Biochemist: The target is a copper amine oxidase-like N-terminal domain-containing protein from Caldisericota.

Target sequence: MPVNFIPKTKIVLQVGNSVALVNDKTVKLDASPKIVKDRTLVPLRFIAEAFGADVQWNSVFKLVIIKLQDKEIILQIGTSYASVGDKKYILDTAPIIDKGYTMVPIRFIAEALNSSVEWDSTTKTVTIVYPK

Starting minibinder: MSLFKYKDISKKEFSELFDSLEELVEFLRKNGLDKQADFVLENLGGDLRMAQRILYFYMLMGEMDDVEEEKKESVKEVVEAVAKAAEKKRKKR

Predicted structure:
Amino acid sequence: MPVNFIPKTKIVLQVGNSVALVNDKTVKLDASPKIVKDRTLVPLRFIAEAFGADVQWNSVFKLVIIKLQDKEIILQIGTSYASVGDKKYILDTAPIIDKGYTMVPIRFIAEALNSSVEWDSTTKTVTIVYPK
Amino acid sequence: MSLFKYKDISKKEFSELFDSLEELVEFLRKNGLDKQADFVLENLGGDLRMAQRILYFYMLMGEMDDVEEEKKESVKEVVEAVAKAAEKKRKKR
Repeated sequence: MPVNFIPKTKIVLQVGNSVALVNDKTVKLDASPKIVKDRTLVPLRFIAEAFGADVQWNSVFKLVIIKLQDKEIILQIGTSYASVGDKKYILDTAPIIDKGYTMVPIRFIAEALNSSVEWDSTTKTVTIVYPK
Repeated sequence: MSLFKYKDISKKEFSELFDSLEELVEFLRKNGLDKQADFVLENLGGDLRMAQRILYFYMLMGEMDDVEEEKKESVKEVVEAVAKAAEKKRKKR
């Protein structure tokens, strides 16, 4: 078997719901998805760690540093700037802090974490699958 | 427009020059950057990989408007010294 095979992880989140599904198992969220300025925002650390990422914080520079497999992602709180690998990335909207948790647009999740993201506007449900 | 002259240096080239934080610090001191060596030890997370991630992030962004002026100058000087060394190594190849 290939040594770099990664089993898929499926996350289901719903706006305003503190319960998520990770591979069909219920998990409680500390910060629920929310809609801000017509963007659906989701808790970054929860999602990244569910995919097996290492997530670190640097308080001097206000940086969230994520390592997922061999990819490094850096997000700067207070700006729309991030790096994805060795490429500059501009978020649709700046990250916000909700109850101490960094919230990012779902497009960032799809692009930075190599994930498929589906939004159902009727149920306000986000389905995220990694790897894509 | 960018604060940095050597912005075409890749992440690999930037990161491969040193095998330890101690090597980076000694490099800075040998180049007359003792204050910047102290800055690295005090502010950049206590290990080489974290220091390199932060330094490269700012090189890639090309700006540090959200950073205190003293820290901004130190980041600039460290990044420039490391990037210049990486360029010299690339040219020897």

All structures and effects on binding are presumably reasonable guesses from a prediction model, not measurements.

The first trial is M50R, in the binder's helix 4. What happens?

Structural biologist: Predicted affinity is essentially unchanged, so the starting design remains the current lead. Methionine rests against target Q56 and I65. Arginine leaves I65 and hydrogen-bonds to Q56, while binder R53 loses its own bond to Q56, so the exchange may simply cancel out.

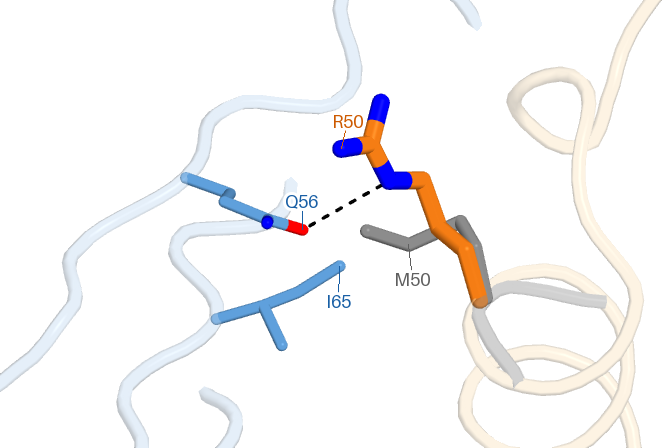
M50R with target Q56 and I65, showing the old side chain in gray, the new in orange and target residues in blue. In every panel, a dashed line is a polar contact in that particular model; the text counts only contacts that most of the models share.

Biochemist: What about L60V, farther along that helix?

Structural biologist: The calculation has no real preference, and leucine stays. Valine reaches the same target residues, D86, K87 and K88, suggesting that a smaller hydrophobic side chain suffices.

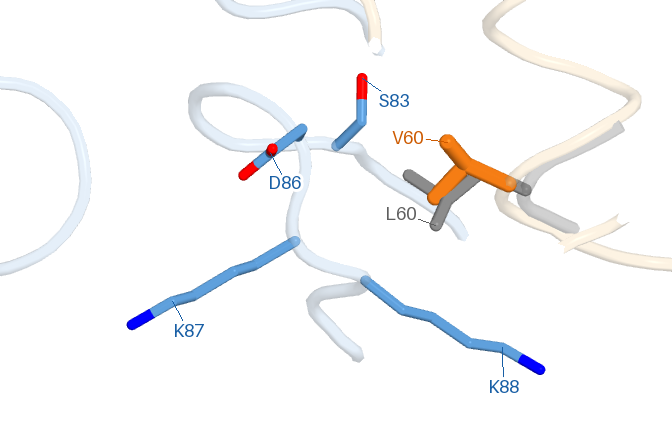
L60V with target S83, D86, K87 and K88.

Biochemist: And Y56R, also in helix 4?

Structural biologist: It is predicted to weaken binding. Tyrosine lies against target D86, and arginine forms a salt bridge with it instead. That attraction apparently fails to make up for the ring. Elsewhere, binder M50 and I54 lose touch with target Q56 and N58, respectively.

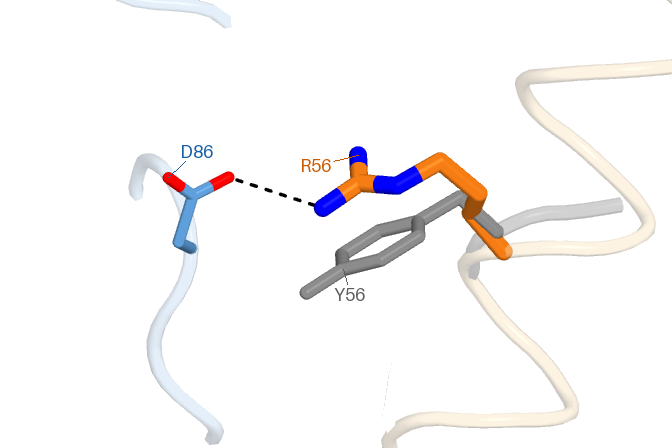
Y56R with target D86.

Biochemist: How does N43D fare in helix 3?

Structural biologist: The modelled interface is about as good as before, and the mutation is not kept. Asparagine sits against target V60, whereas aspartate only grazes V60 and F61, so that contact may contribute little.

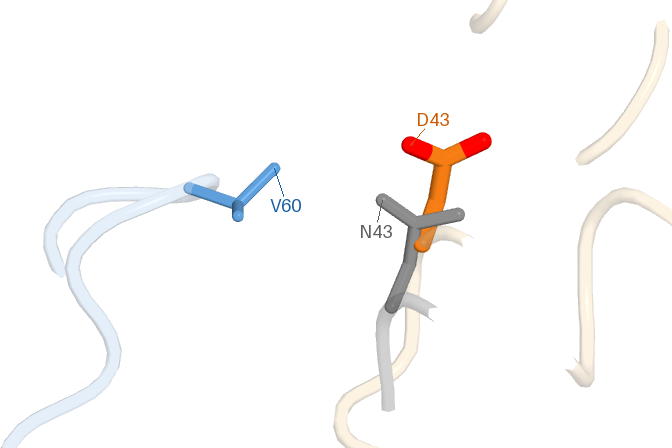
N43D with target V60.

Biochemist: What does E63L do, in the loop after helix 4?

Structural biologist: The modelled interface deteriorates. Glutamate touches and hydrogen-bonds to target Y81, but leucine meets target F61 instead. Binder Y58 also loses its contacts with target F61 and Q76. The new hydrophobic contact seems not to repay this rearrangement.

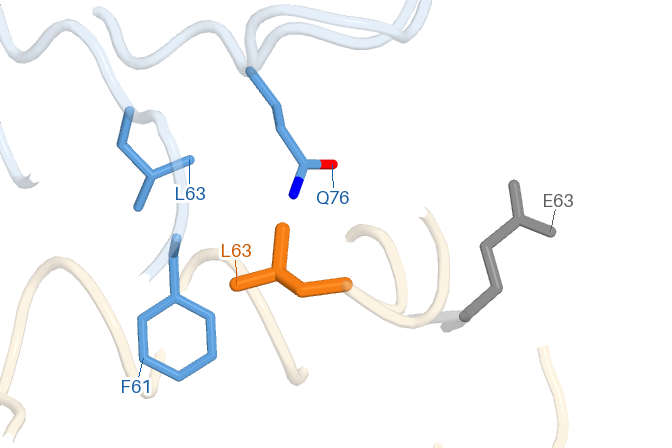
E63L with target F61, L63 and Q76, the old binder superimposed on the new pose.

Biochemist: Back in helix 4, what about Y56E?

Structural biologist: Predicted affinity decreases. The contact with target D86 disappears, and glutamate sits near the similarly negative target E72. Repulsion may contribute, but since both charges do worse here, losing tyrosine's broad ring is the likelier common cause.

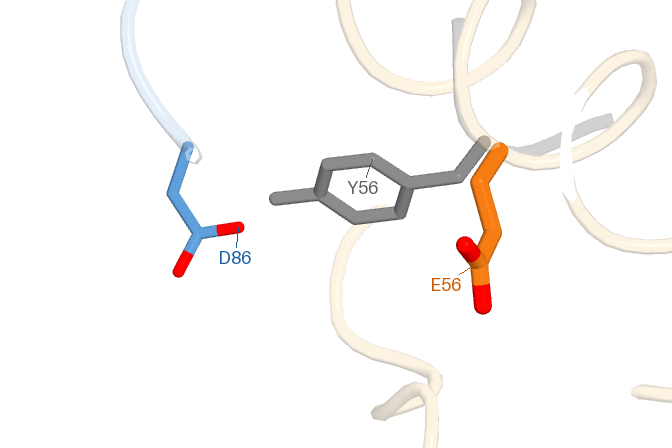
Y56E with target D86.

Biochemist: And R53A, in the same helix?

Structural biologist: This is predicted to strengthen binding and becomes the current lead. Arginine hydrogen-bonds to target Q56 and forms a salt bridge with E72, but also lies near the positive K67. Alanine only brushes target I65, E72 and I74. Meanwhile, binder N43 gains a backbone hydrogen bond with target N58, and binder K71 reaches target F61. Relief from repulsion or crowding may outweigh the lost polar bonds.

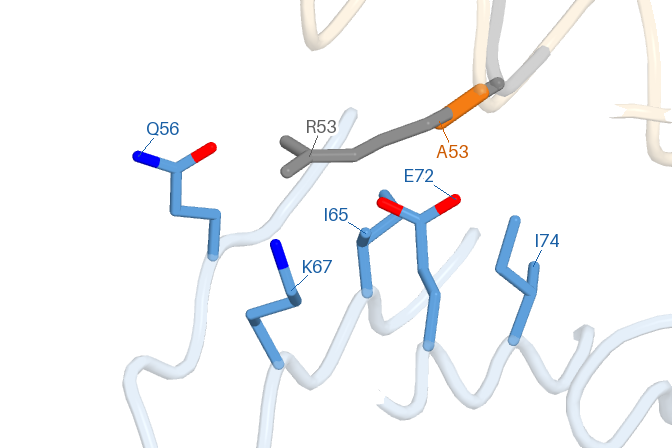
R53A with target Q56, I65, K67, E72 and I74.

Biochemist: With R53A carried forward, what does K11F do in helix 1?

Structural biologist: It is disfavored by the calculation. Lysine's salt bridge with target E72 gives way to a hydrophobic contact with I74, and the binder shifts. Binder M50 finds new partners, but F39 and N43 lose their hold around target N58, V60 and F61. The salt bridge may help set the binder's position.

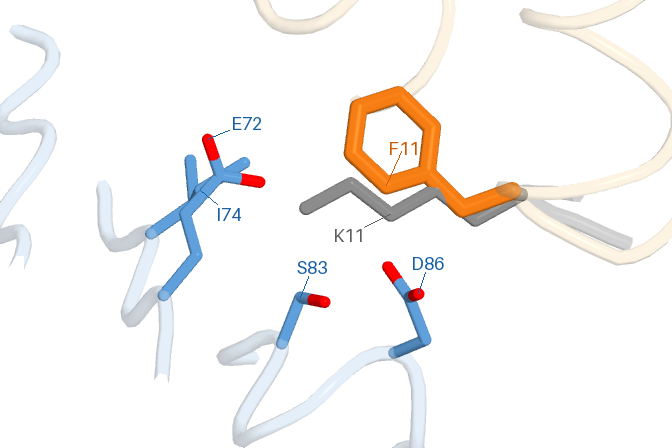
K11F with target E72, I74, S83 and D86, the old binder superimposed on the new pose.

Biochemist: What comes of L60R in helix 4?

Structural biologist: Predicted affinity decreases sharply. Leucine lies along target D86, K87 and K88, while arginine hardly reaches even D86. Binder F57 and M61 lose contacts too. Since valine is tolerated, this lysine-bearing stretch probably suits a compact nonpolar group better than a long, positive one.

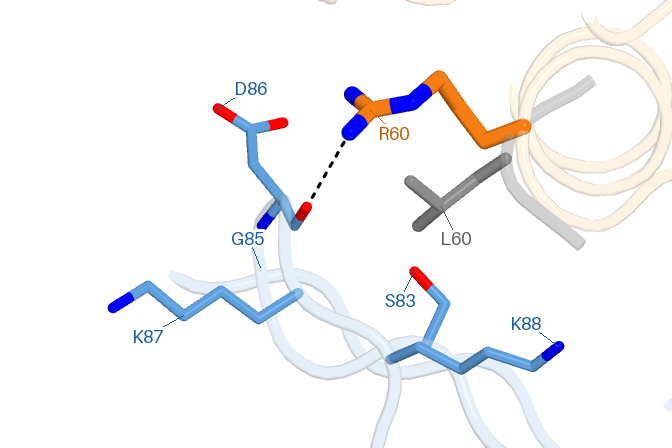
L60R with target S83, G85, D86, K87 and K88.

Biochemist: How about N43F in helix 3?

Structural biologist: Predicted binding holds steady, and the current lead stands. Phenylalanine keeps both the contact with target V60 and the backbone hydrogen bond with N58. Together with N43D, this suggests that side-chain identity matters little here.

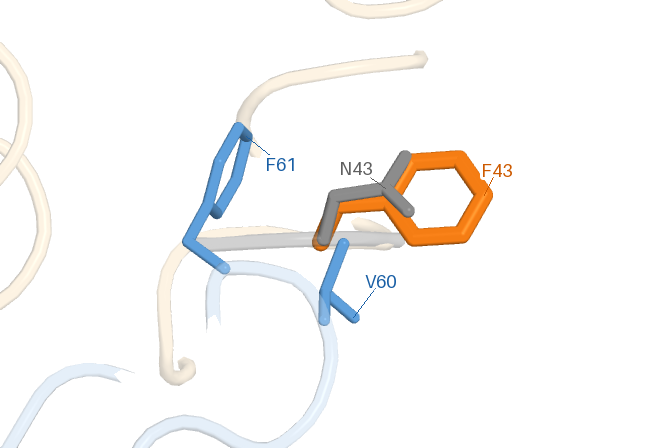
N43F with target V60 and F61.

Biochemist: And F39W, a turn earlier?

Structural biologist: The calculation disfavors it. Either ring touches target F61, but with tryptophan, binder N43 loses its contacts with target N58 and V60. The larger ring may nudge helix 3 out of place.

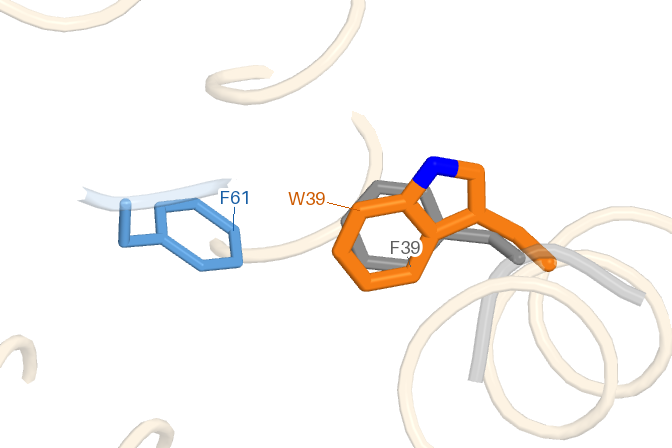
F39W with target F61.

Biochemist: What happens with L44T, in the loop after helix 3?

Structural biologist: Binding is predicted to weaken. Leucine leans on target F61, whereas threonine leaves it and only skims N58. Binder K71 also loses target F61. A shorter, more polar side chain probably covers that ring poorly.

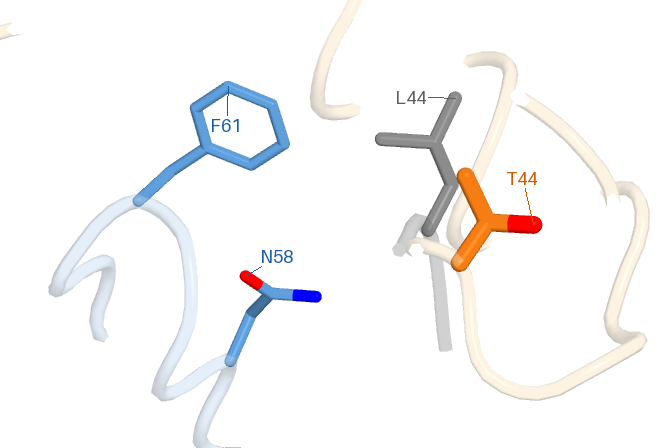
L44T with target N58 and F61.

Biochemist: And L44V at the same position?

Structural biologist: The modelled interface deteriorates here too. Valine scarcely reaches target N58, and both it and binder K71 are out of contact with target F61. Because valine is nonpolar, the shared problem appears to be short reach or branching near the backbone, more than polarity.

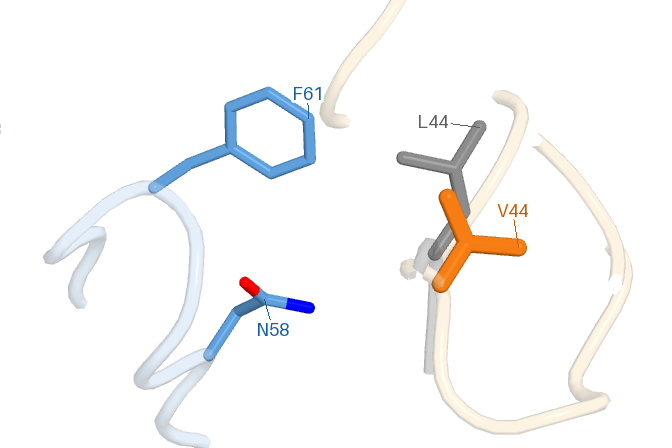
L44V with target N58 and F61.

Biochemist: What does Y58F do in helix 4?

Structural biologist: The modelled interface improves, and Y58F joins R53A in the current lead. Removing the hydroxyl gives up a hydrogen bond to target Q76, while the ring stays against target F61. Binder I54 gains contact with target I65, and binder D66 forms a salt bridge with target K62. An interfacial hydroxyl must shed water, so its bond may be worth little, and removing it may let the neighbors settle better.

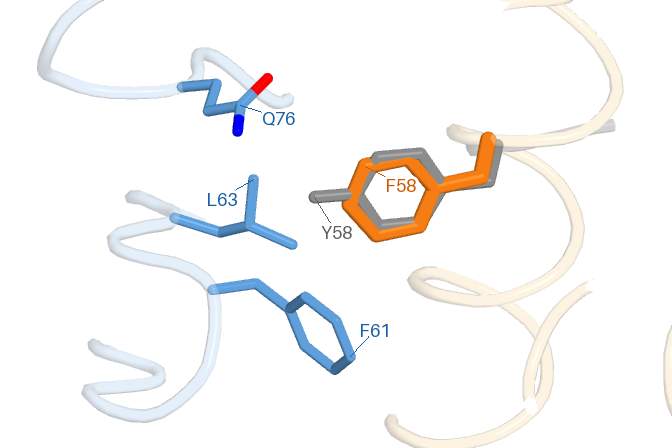
Y58F with target F61, L63 and Q76.

Biochemist: What about F57T, next door?

Structural biologist: It is predicted to weaken binding greatly. Phenylalanine spans target L63, I74, Q76, Y81, A82 and S83, while threonine retains only L63 and Q76. Binder Y56 and F58 also lose target D86 and F61, respectively. The large ring seems to anchor the helix on the target's strands.

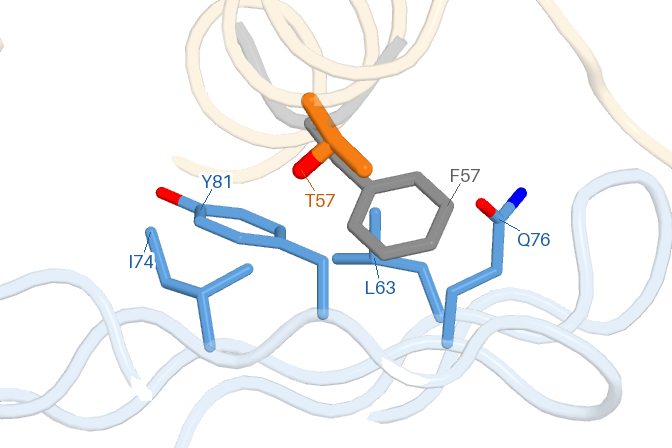
F57T with target L63, I74, Q76 and Y81, the old binder superimposed on the new pose.

Biochemist: How does E63R fare, in the following loop?

Structural biologist: Predicted affinity stays about level, so glutamate is retained. Arginine loses the hydrogen bond to target Y81 but still lies against its ring. Binder D65 and D66 lose their links to target Y81 and K62 at no evident cost. Given the leucine result, staying against Y81 may matter more at this position than the sign of the charge.

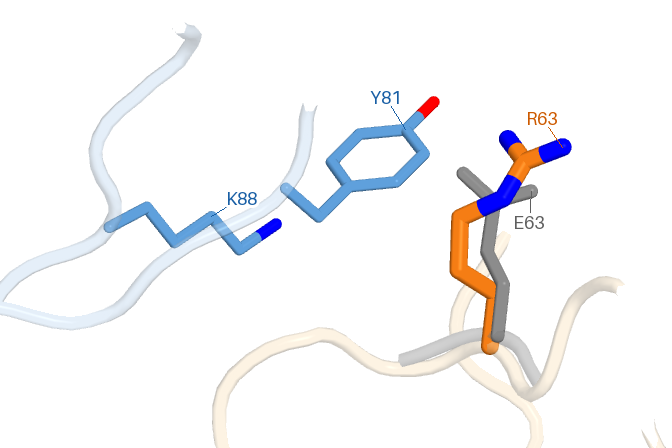
E63R with target Y81 and K88.

Biochemist: And F57P in helix 4?

Structural biologist: It is strongly disfavored by the calculation. The binder can no longer be placed reliably, so there are no new contacts to interpret. Proline removes the ring that spans the target's strands and lacks the backbone hydrogen a helix needs, so it may also distort helix 4.

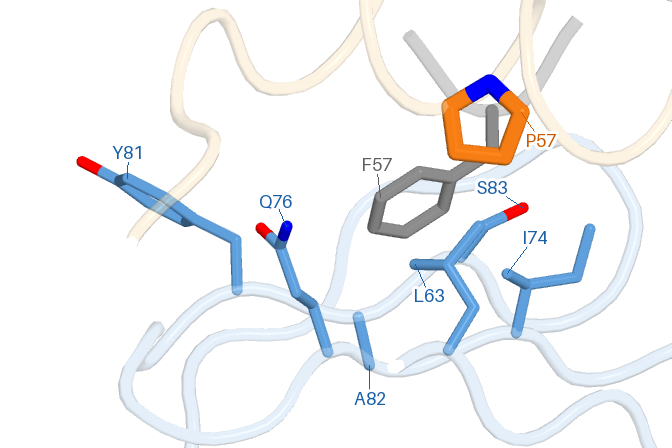
F57P with target L63, I74, Q76, Y81, A82 and S83.

Biochemist: Which design comes out best overall?

Structural biologist: The one carrying R53A and Y58F. The calculation favors it by a large margin over the start and models its interface confidently.

Final sequence: MSLFKYKDISKKEFSELFDSLEELVEFLRKNGLDKQADFVLENLGGDLRMAQAILYFFMLMGEMDDVEEEKKESVKEVVEAVAKAAEKKRKKR

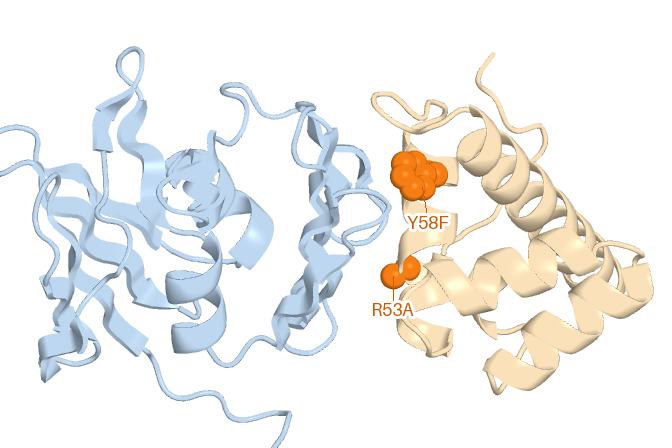
The final complex, with the target in pale blue, the binder in pale orange and the R53A and Y58F side chains as orange spheres.

Biochemist: What does this target want from a binder?

Structural biologist: The predictions favor a largely hydrophobic helix 4 laid across its strands. Binder F57 supplies the broad aromatic anchor, Y56 lies against target D86, and leucine or valine at binder position 60 follows target D86 through K88. Binder I54 and M61 extend this surface, though no trial varies them.

They also favor surrounding target F61 with well-fitted nonpolar side chains: phenylalanine at binder positions 39 and 58, and leucine at 44. Alanine is preferred to arginine at binder position 53, near target K67. Binder K11 appears useful for pairing with target E72, and binder position 63 accepts glutamate or arginine against target Y81. Binder positions 43 and 50 tolerate the replacements tried.

The predictions disfavor threonine or proline at binder position 57 and arginine at 60 most strongly. They also count against arginine or glutamate at 56, short branched residues at 44, tryptophan at 39, phenylalanine at 11 and leucine at 63. Overall, they seem to reward nonpolar fit more than any added hydrogen bond or salt bridge.